Client: The target is a hemerythrin domain-containing protein from Clostridia.

Target sequence: MTIALLQKQHEQIHEIIQELLHVPQEKLEEKAFDISMKIGQLAGVLLFHLQSEDKFLYPNLMEHENSHIRSTAVAFTEEMGNLGEKFSAFKAKYMQPKNIKANPEKFRQDLGEIVAELKNRIEREEMELYPLLGK

Starting binder: EEERRRIKEELKEIALKQLREFRKELRKIAREAEDSGDDFDEEDAREYFRVFLRWNISSFEEYIEALQ

The predicted pose of the binder on its target:
Amino acid sequence: MTIALLQKQHEQIHEIIQELLHVPQEKLEEKAFDISMKIGQLAGVLLFHLQSEDKFLYPNLMEHENSHIRSTAVAFTEEMGNLGEKFSAFKAKYMQPKNIKANPEKFRQDLGEIVAELKNRIEREEMELYPLLGK
Amino acid sequence: EEERRRIKEELKEIALKQLREFRKELRKIAREAEDSGDDFDEEDAREYFRVFLRWNISSFEEYIEALQ
């Protein structure tokens, strides 16, 4: 698994997130179908990315010969290992445009929360984990 | 080499499982929309699946290529 591939997927995820965040509050009801479609696009990249990391990257690092790498991987798994489940719940709700239309303010709050967790995981991986792997 | 082949097979199963689950979600959404008179139809469901499929397969293929 190459770090360059993971970073490219991070860039794709960031781009999709920015498109979602740029929809104005007053346009959420009008654009509910477009938003649900964009969430599906995000899910296609993000869920595969997270599951490949959680299934292959993190378990390998937890058995790494370097103890600092091992402890870092354990800490990240404990802190952020359920992000895929959290995103899947968000997706399941907002793949239905009616749920965006019914309460656009709640959608915006939920989007902000999941985006904050995604950004936190990506930033910590790029700042704290990937540099340890000899990039 | 056997380890790489195992990883490739597991990645394939991840992608297939995600596709099956997403199609199941879309069928549920379409049935509920039909029952409630919402404007989400079968063509919408096919378009949602096509978008998810394209991005999911692209991610899988990039990962497989990186294992070579």

Consultant: All structures and effects on binding here are computed estimates, untested by experiment.

Client: Is lysine in place of the binder's Trp55, with asparagine in place of Ser59, bad news for binding?

Consultant: No, it is predicted to be good news. Trp55 lies against target Gln41, Gly44 and Val45, and Ser59 against target Phe48. The binder shifts, and both new residues hydrogen-bond with target Gln12, Lys55 through a backbone contact. Polar partners plausibly suit that glutamine, though neither mutation can take sole credit. This variant becomes the parent.

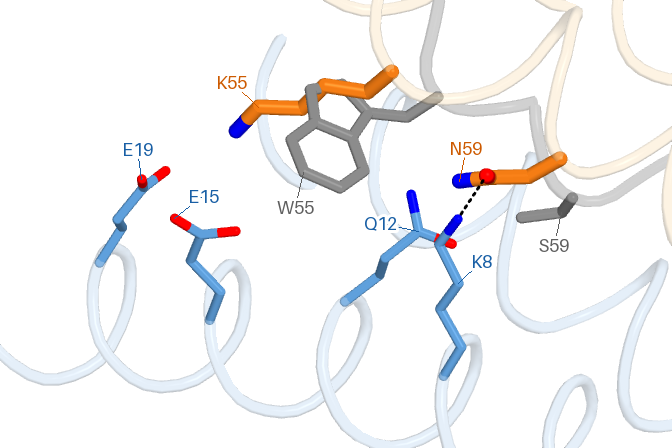
Lysine in place of Trp55 and asparagine in place of Ser59 near target Gln12 and Glu15, with old side chains overlaid in gray, new ones orange and target residues blue. Throughout, dashed lines are the polar contacts of just the one model drawn; the text goes by what most predictions agree on, which may be fewer bonds.

Client: Would you expect phenylalanine in place of Ile29, with glutamine in place of Asn56, to loosen the hold?

Consultant: Yes, greatly: the model cannot place this variant reliably. In the parent's first helix, Ile29 nestles against target Phe33, Met37 and Pro97, while Asn56, in the second, only grazes the target. A rigid ring may fit that nonpolar patch poorly.

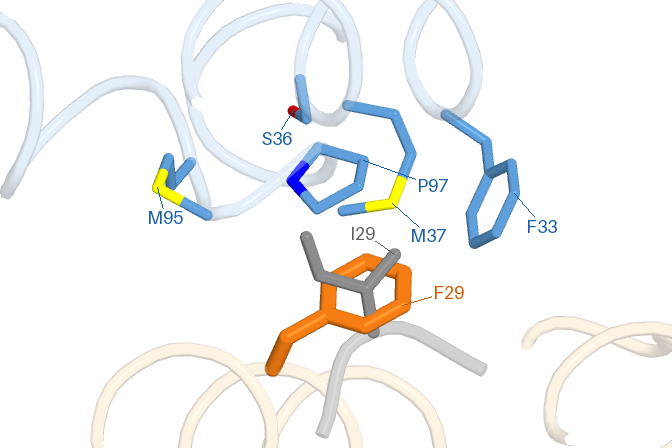
Phenylalanine in place of Ile29, near target Phe33, Met37 and Pro97.

Client: Suppose phenylalanine in place of Ile29 comes with isoleucine in place of Ala33. Is the binder poorer?

Consultant: Yes, far poorer in the prediction, again with no dependable placement. The binder's Ile29 and Ala33, one helical turn apart, both touch target Phe33, so enlarging both could crowd the same patch.

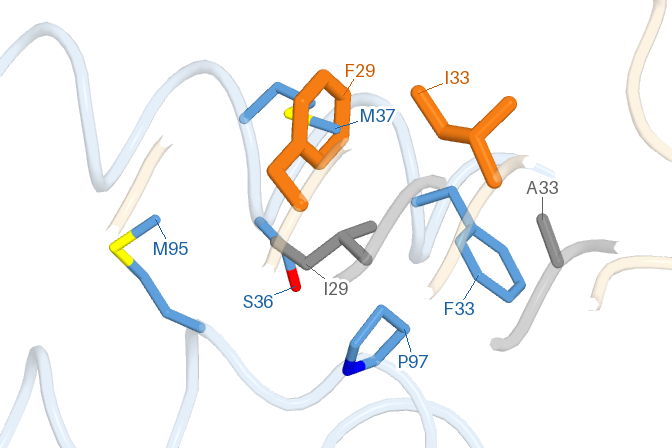
Phenylalanine in place of Ile29 and isoleucine in place of Ala33, laid onto the parent's pose near target Phe33 and Met37.

Client: With arginine in place of Glu25 and alanine in place of Ser36, is binding tighter or looser?

Consultant: Much looser, as modeled, and the binding position is uncertain. The binder's Glu25 forms a salt bridge with target Lys91 and touches target Met95, whereas its Ser36 only brushes target Phe33. Putting a positive charge opposite the lysine is the likelier problem.

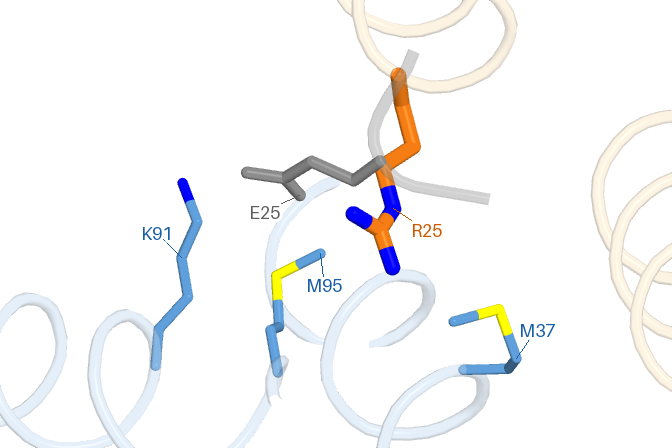
Arginine in place of Glu25, near target Lys91 and Met95.

Client: Is the variant with methionine in place of Ile7 and proline in place of Ala30 predicted to be better?

Consultant: No, predicted far worse, with no convincing complex. The binder's Ile7 rests on target Phe56. Its Ala30 has no lasting contact, but proline lacks the backbone hydrogen that a helix needs and could distort the first helix.

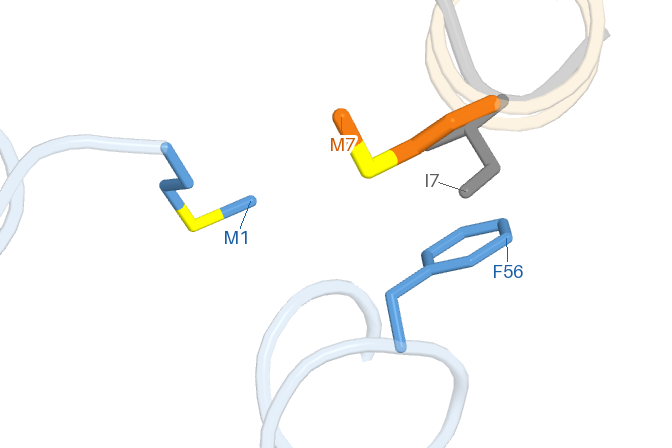
Methionine in place of Ile7, near target Met1 and Phe56.

Client: Is leucine in place of Ile29, with isoleucine in place of Phe40, bad news?

Consultant: Yes, very bad news in the model, which finds no reliable fit. The binder's Phe40, in the loop between its helices, covers target Phe33, Asp34 and Met37, adjoining Ile29's patch. Both replacements stay nonpolar, so shape seems to matter here.

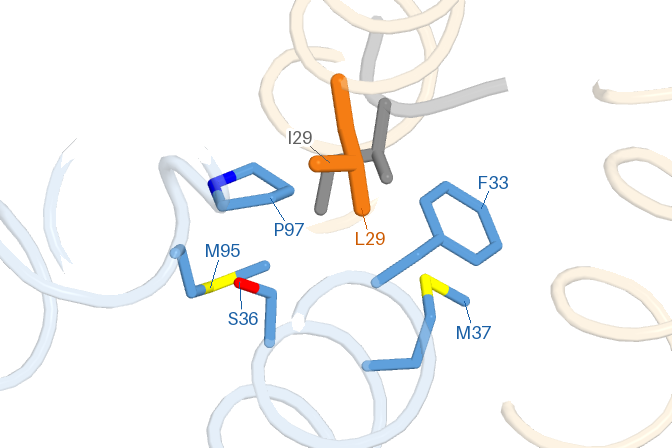
Leucine in place of Ile29, near target Phe33, Met37 and Pro97.

Client: Would methionine in place of Phe22 and lysine in place of Tyr48 loosen the hold?

Consultant: Yes, it is expected to loosen. The binder's Met22 keeps Phe22's contacts with target Gly40 and Met95 but loses Gln41. In the second helix, Tyr48 lies against target Asp34, Met37 and Gln41 and hydrogen-bonds with Asp34 and Gln41. Lysine only skims Met37, suggesting that it cannot replace the broad ring.

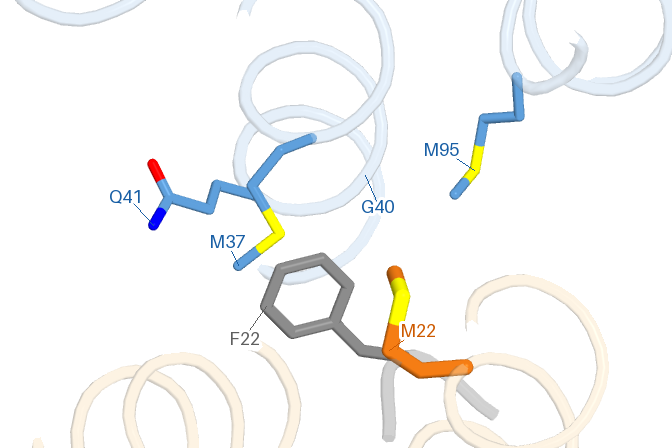
Methionine in place of Phe22, near target Gly40, Gln41 and Met95.

Client: Suppose valine in place of Ile14 and leucine in place of Tyr48 are present. Is the binder poorer?

Consultant: Yes, predicted far poorer, with no trustworthy placement. The binder's Ile14 meets target Phe48 and Gln51, and valine has less reach. Leucine lacks the tyrosine's ring and hydroxyl, so both helices may lose support.

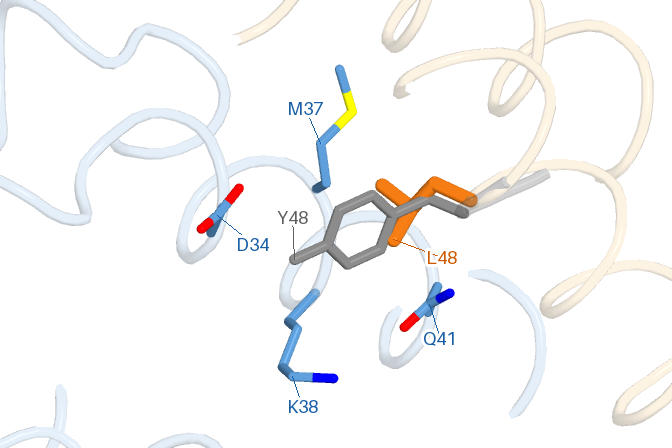
Leucine in place of Tyr48, laid onto the parent's pose near target Asp34, Met37 and Gln41.

Client: With lysine in place of Tyr48 and arginine in place of Lys55, is binding tighter or looser?

Consultant: Looser, by prediction. The binder's Lys48 again makes only glancing contact with target Met37. Arg55 preserves the charge but loses the hydrogen bond with target Gln12 and finds no stable partner. Either loss could contribute.

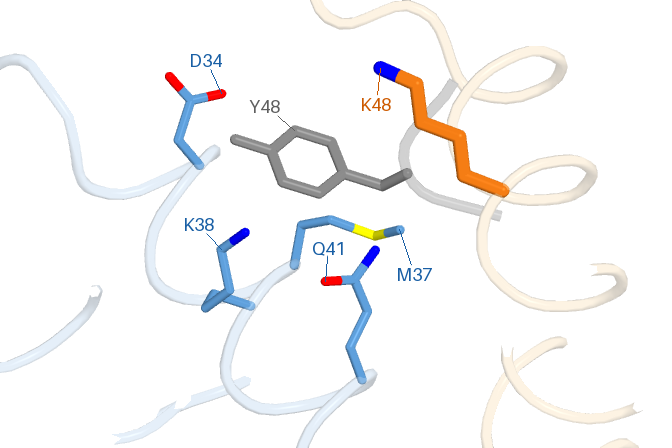
Lysine in place of Tyr48, near target Asp34, Met37 and Gln41.

Client: Is the variant with aspartate in place of both Tyr48 and Glu62 predicted to be better?

Consultant: No, predicted far worse, and its position is unresolved. The binder's Asp48 would bring negative charge toward target Asp34. Its Glu62 touches target Leu5 and forms a salt bridge with target Lys8, which a shorter acid might not reach.

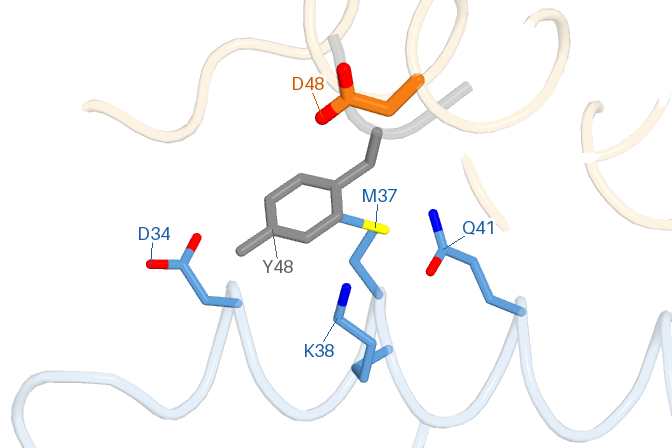
Aspartate in place of Tyr48, near target Asp34 and Met37.

Client: Is aspartate in place of Glu32, with phenylalanine in place of Tyr48, bad news?

Consultant: Yes, the prediction is bad news. The binder's Asp32 gives up only faint contacts with target Phe33 and Pro97. Its Phe48 keeps target Met37 but loses Asp34 and Gln41, hydrogen bonds included. That hints that the hydroxyl matters as well as the ring.

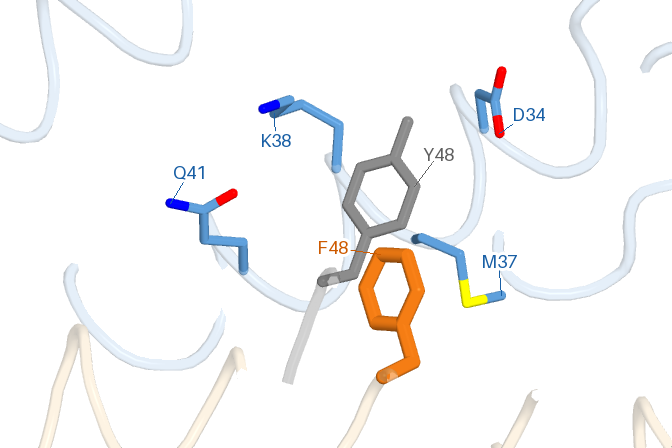
Phenylalanine in place of Tyr48, near target Asp34, Met37 and Gln41.

Client: Would methionine in place of Ile14 and aspartate in place of Tyr63 loosen the hold?

Consultant: No, they are predicted to tighten it greatly. The binder's Met14 keeps target Phe48 and Gln51 and also reaches target Lys55. Tyr63 lies against target Leu5, Leu6, Phe48 and Ser52, whereas Asp63 retains Leu5 and hydrogen-bonds with target Gln9 and Gln12.

The binder shifts, its Gln18 bonding to the backbone of target Gly44 and its Asp38 meeting target Lys98. Longer reach at one site and a small hydrogen-bond acceptor at the other may allow better seating, though their shares cannot be separated. This variant is the new parent.

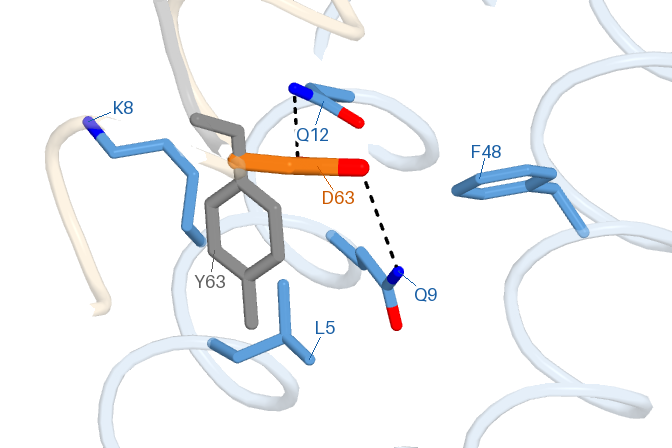
Aspartate in place of Tyr63 near target Leu5, Gln9 and Gln12, with the old binder laid onto the new pose.

Client: Suppose arginine in place of Lys17 and methionine in place of Ile29 are present. Is the binder poorer?

Consultant: Yes, much poorer in the model. Binder position 17 has no regular contact either way. Ile29 now touches target Met95, while methionine meets target Phe33, Ser36, Met37 and Pro97 instead. The binder moves, parting its Leu11 from target Phe56, Ala15 from target Phe48 and Glu25 from target Lys91. Local gains apparently cost contacts along the helix.

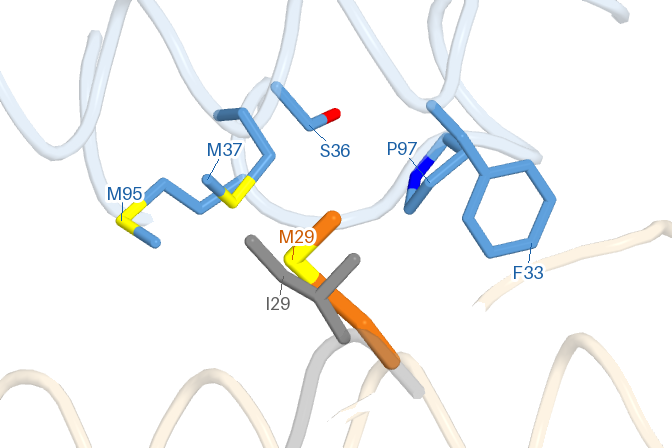
Methionine in place of Ile29 near target Phe33, Met37 and Met95, with the old binder laid onto the new pose.

Client: With methionine in place of Ile7 and leucine in place of Asn56, is binding tighter or looser?

Consultant: Far looser, as computed. The binder's Met7 still touches target Phe56, and Leu56 reaches target Val45 and Phe48, where asparagine has no settled contact. But the binder shifts, and its Val51 leaves target Met37 and its Phe52 leaves target Gly44. The added contact may pull the second helix out of position.

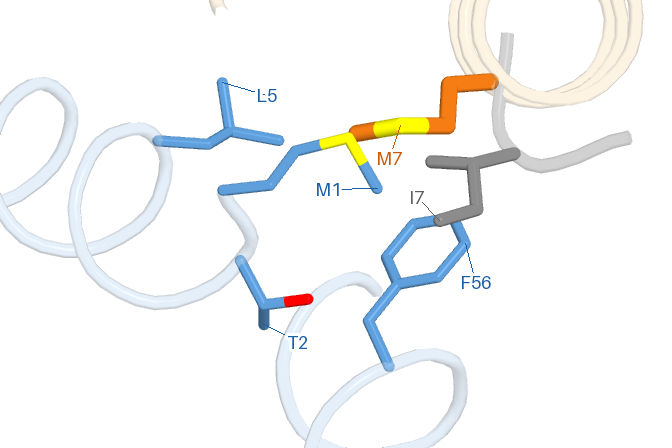
Methionine in place of Ile7, near target Leu5 and Phe56.

Client: Is the variant with lysine in place of Tyr48 and tyrosine in place of Asn59 predicted to be better?

Consultant: No, predicted far worse. In this parent, Tyr48 spans target Phe33, Ser36, Met37 and Met95 and hydrogen-bonds to the Ser36 backbone, while lysine hardly reaches Met37. Tyr59 loses the asparagine's hydrogen bond with target Gln12. The binder shifts, probably because it loses these anchors.

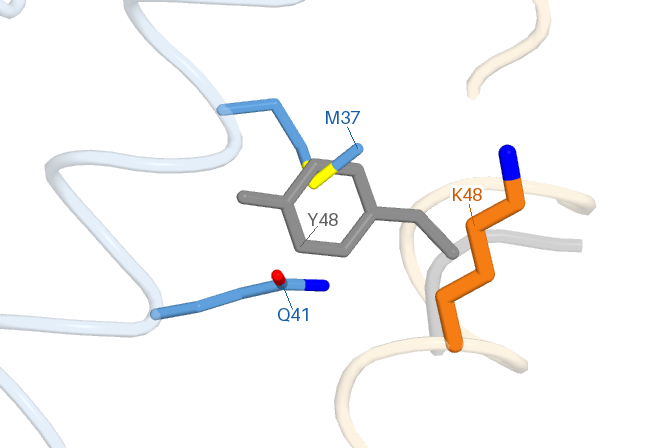
Lysine in place of Tyr48 near target Met37 and Gln41, with the old binder laid onto the new pose.

Client: Is methionine in place of Phe22, with tyrosine in place of Ala33, bad news?

Consultant: Yes, predicted very bad news. The binder's Met22 trades target Gly40 and Met95 for Gly44. Its Tyr33 reaches target Phe33 and Pro97, which alanine does not in this parent, but binder Asp38 loses its salt bridge with target Lys98. The added bulk may displace the loop.

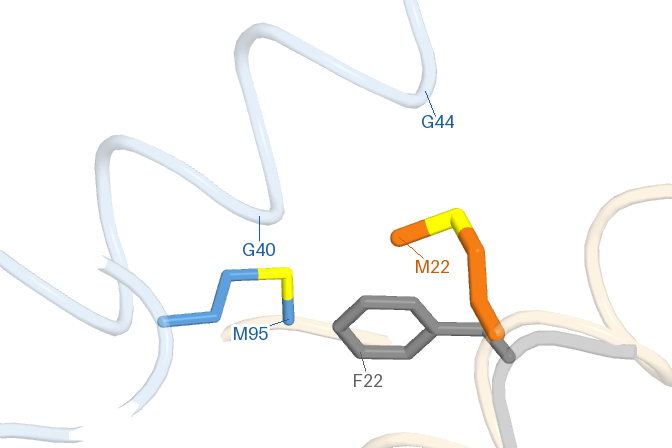
Methionine in place of Phe22, near target Gly40, Gly44 and Met95.

Client: Would leucine in place of Glu10 and alanine in place of Gln18 loosen the hold?

Consultant: Yes, sharply in the prediction, leaving no credible placement. The binder's Glu10 leans on target Phe56, and its Gln18 hydrogen-bonds to the backbone of target Gly44. Glycine leaves the backbone accessible, but an alanine side chain cannot make that bond.

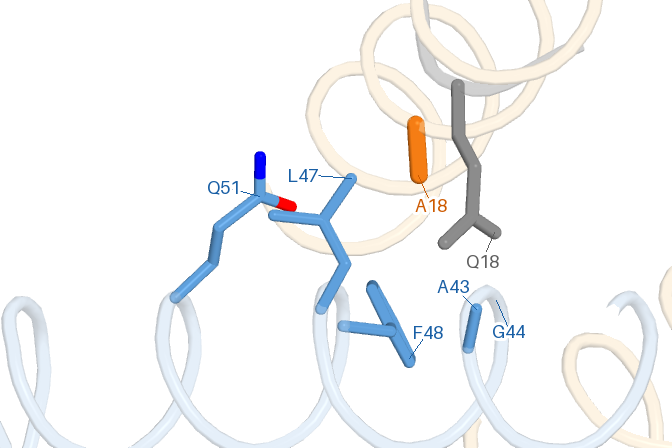
Alanine in place of Gln18, near target Gly44, Leu47 and Phe48.

Client: Suppose isoleucine is present in place of both Gln18 and Ala66. Is the binder poorer?

Consultant: Yes, predicted far poorer. The binder's Ile18 swaps the bond to target Gly44 for nonpolar contact with target Leu47 and Phe48. Its Ile66 adds target Ala4 and Leu5 to alanine's contact with Lys8, while its Lys55 loses a salt bridge with target Glu15. Extra nonpolar contact seems a poor exchange for those polar links.

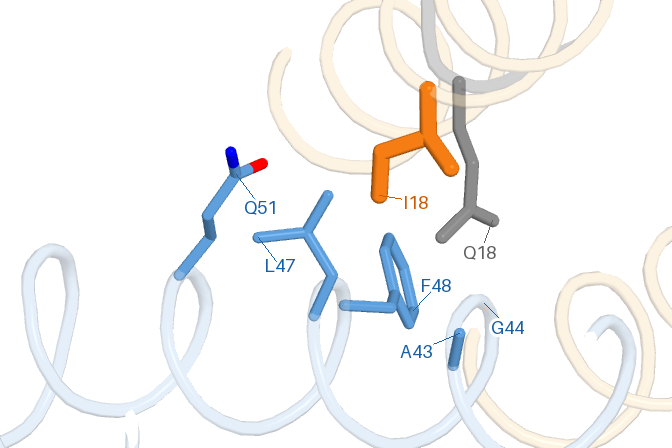
Isoleucine in place of Gln18, near target Gly44, Leu47 and Phe48.

Client: Which design is best overall?

Consultant: The parent carrying Met14, Lys55, Asn59 and Asp63. It is predicted to bind far better than the starting design, with a confidently modeled interface.

Its sequence: EEERRRIKEELKEMALKQLREFRKELRKIAREAEDSGDDFDEEDAREYFRVFLRKNISNFEEDIEALQ

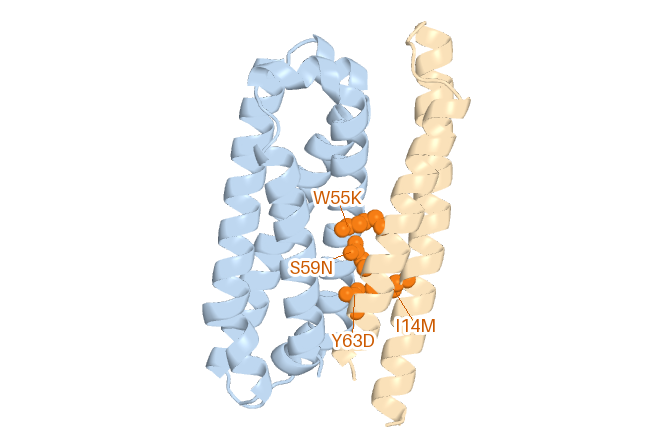
The whole final complex, with the target pale blue, the binder pale orange and side chains that differ from the start as orange spheres.

Client: What does this target want from a binder?

Consultant: The predictions favor nonpolar side chains at binder positions 7, 11, 14 and 15, covering target Phe48 and Phe56, with long, flexible methionine at 14. They favor binder Phe22, Ile29, Phe40 and Tyr48 around target Phe33, Met37 and Met95, with tyrosine supplying both a ring and a hydrogen bond.

Elsewhere they favor polar partners: binder Gln18 for the backbone of target Gly44, Asn59 and Asp63 for target Gln12, and Asp63 also for target Gln9. Binder Glu25, Asp38 and Lys55 complement the charges of target Lys91, Lys98 and Glu15, respectively.

Since the mutations come in pairs, individual preferences remain inferences. Still, the models argue against replacing the binder's Gln18, Ile29 or Tyr48, reversing its charge at 25, putting proline in its helix, or adding bulk at 33, 56 or 66 merely to touch more of the target.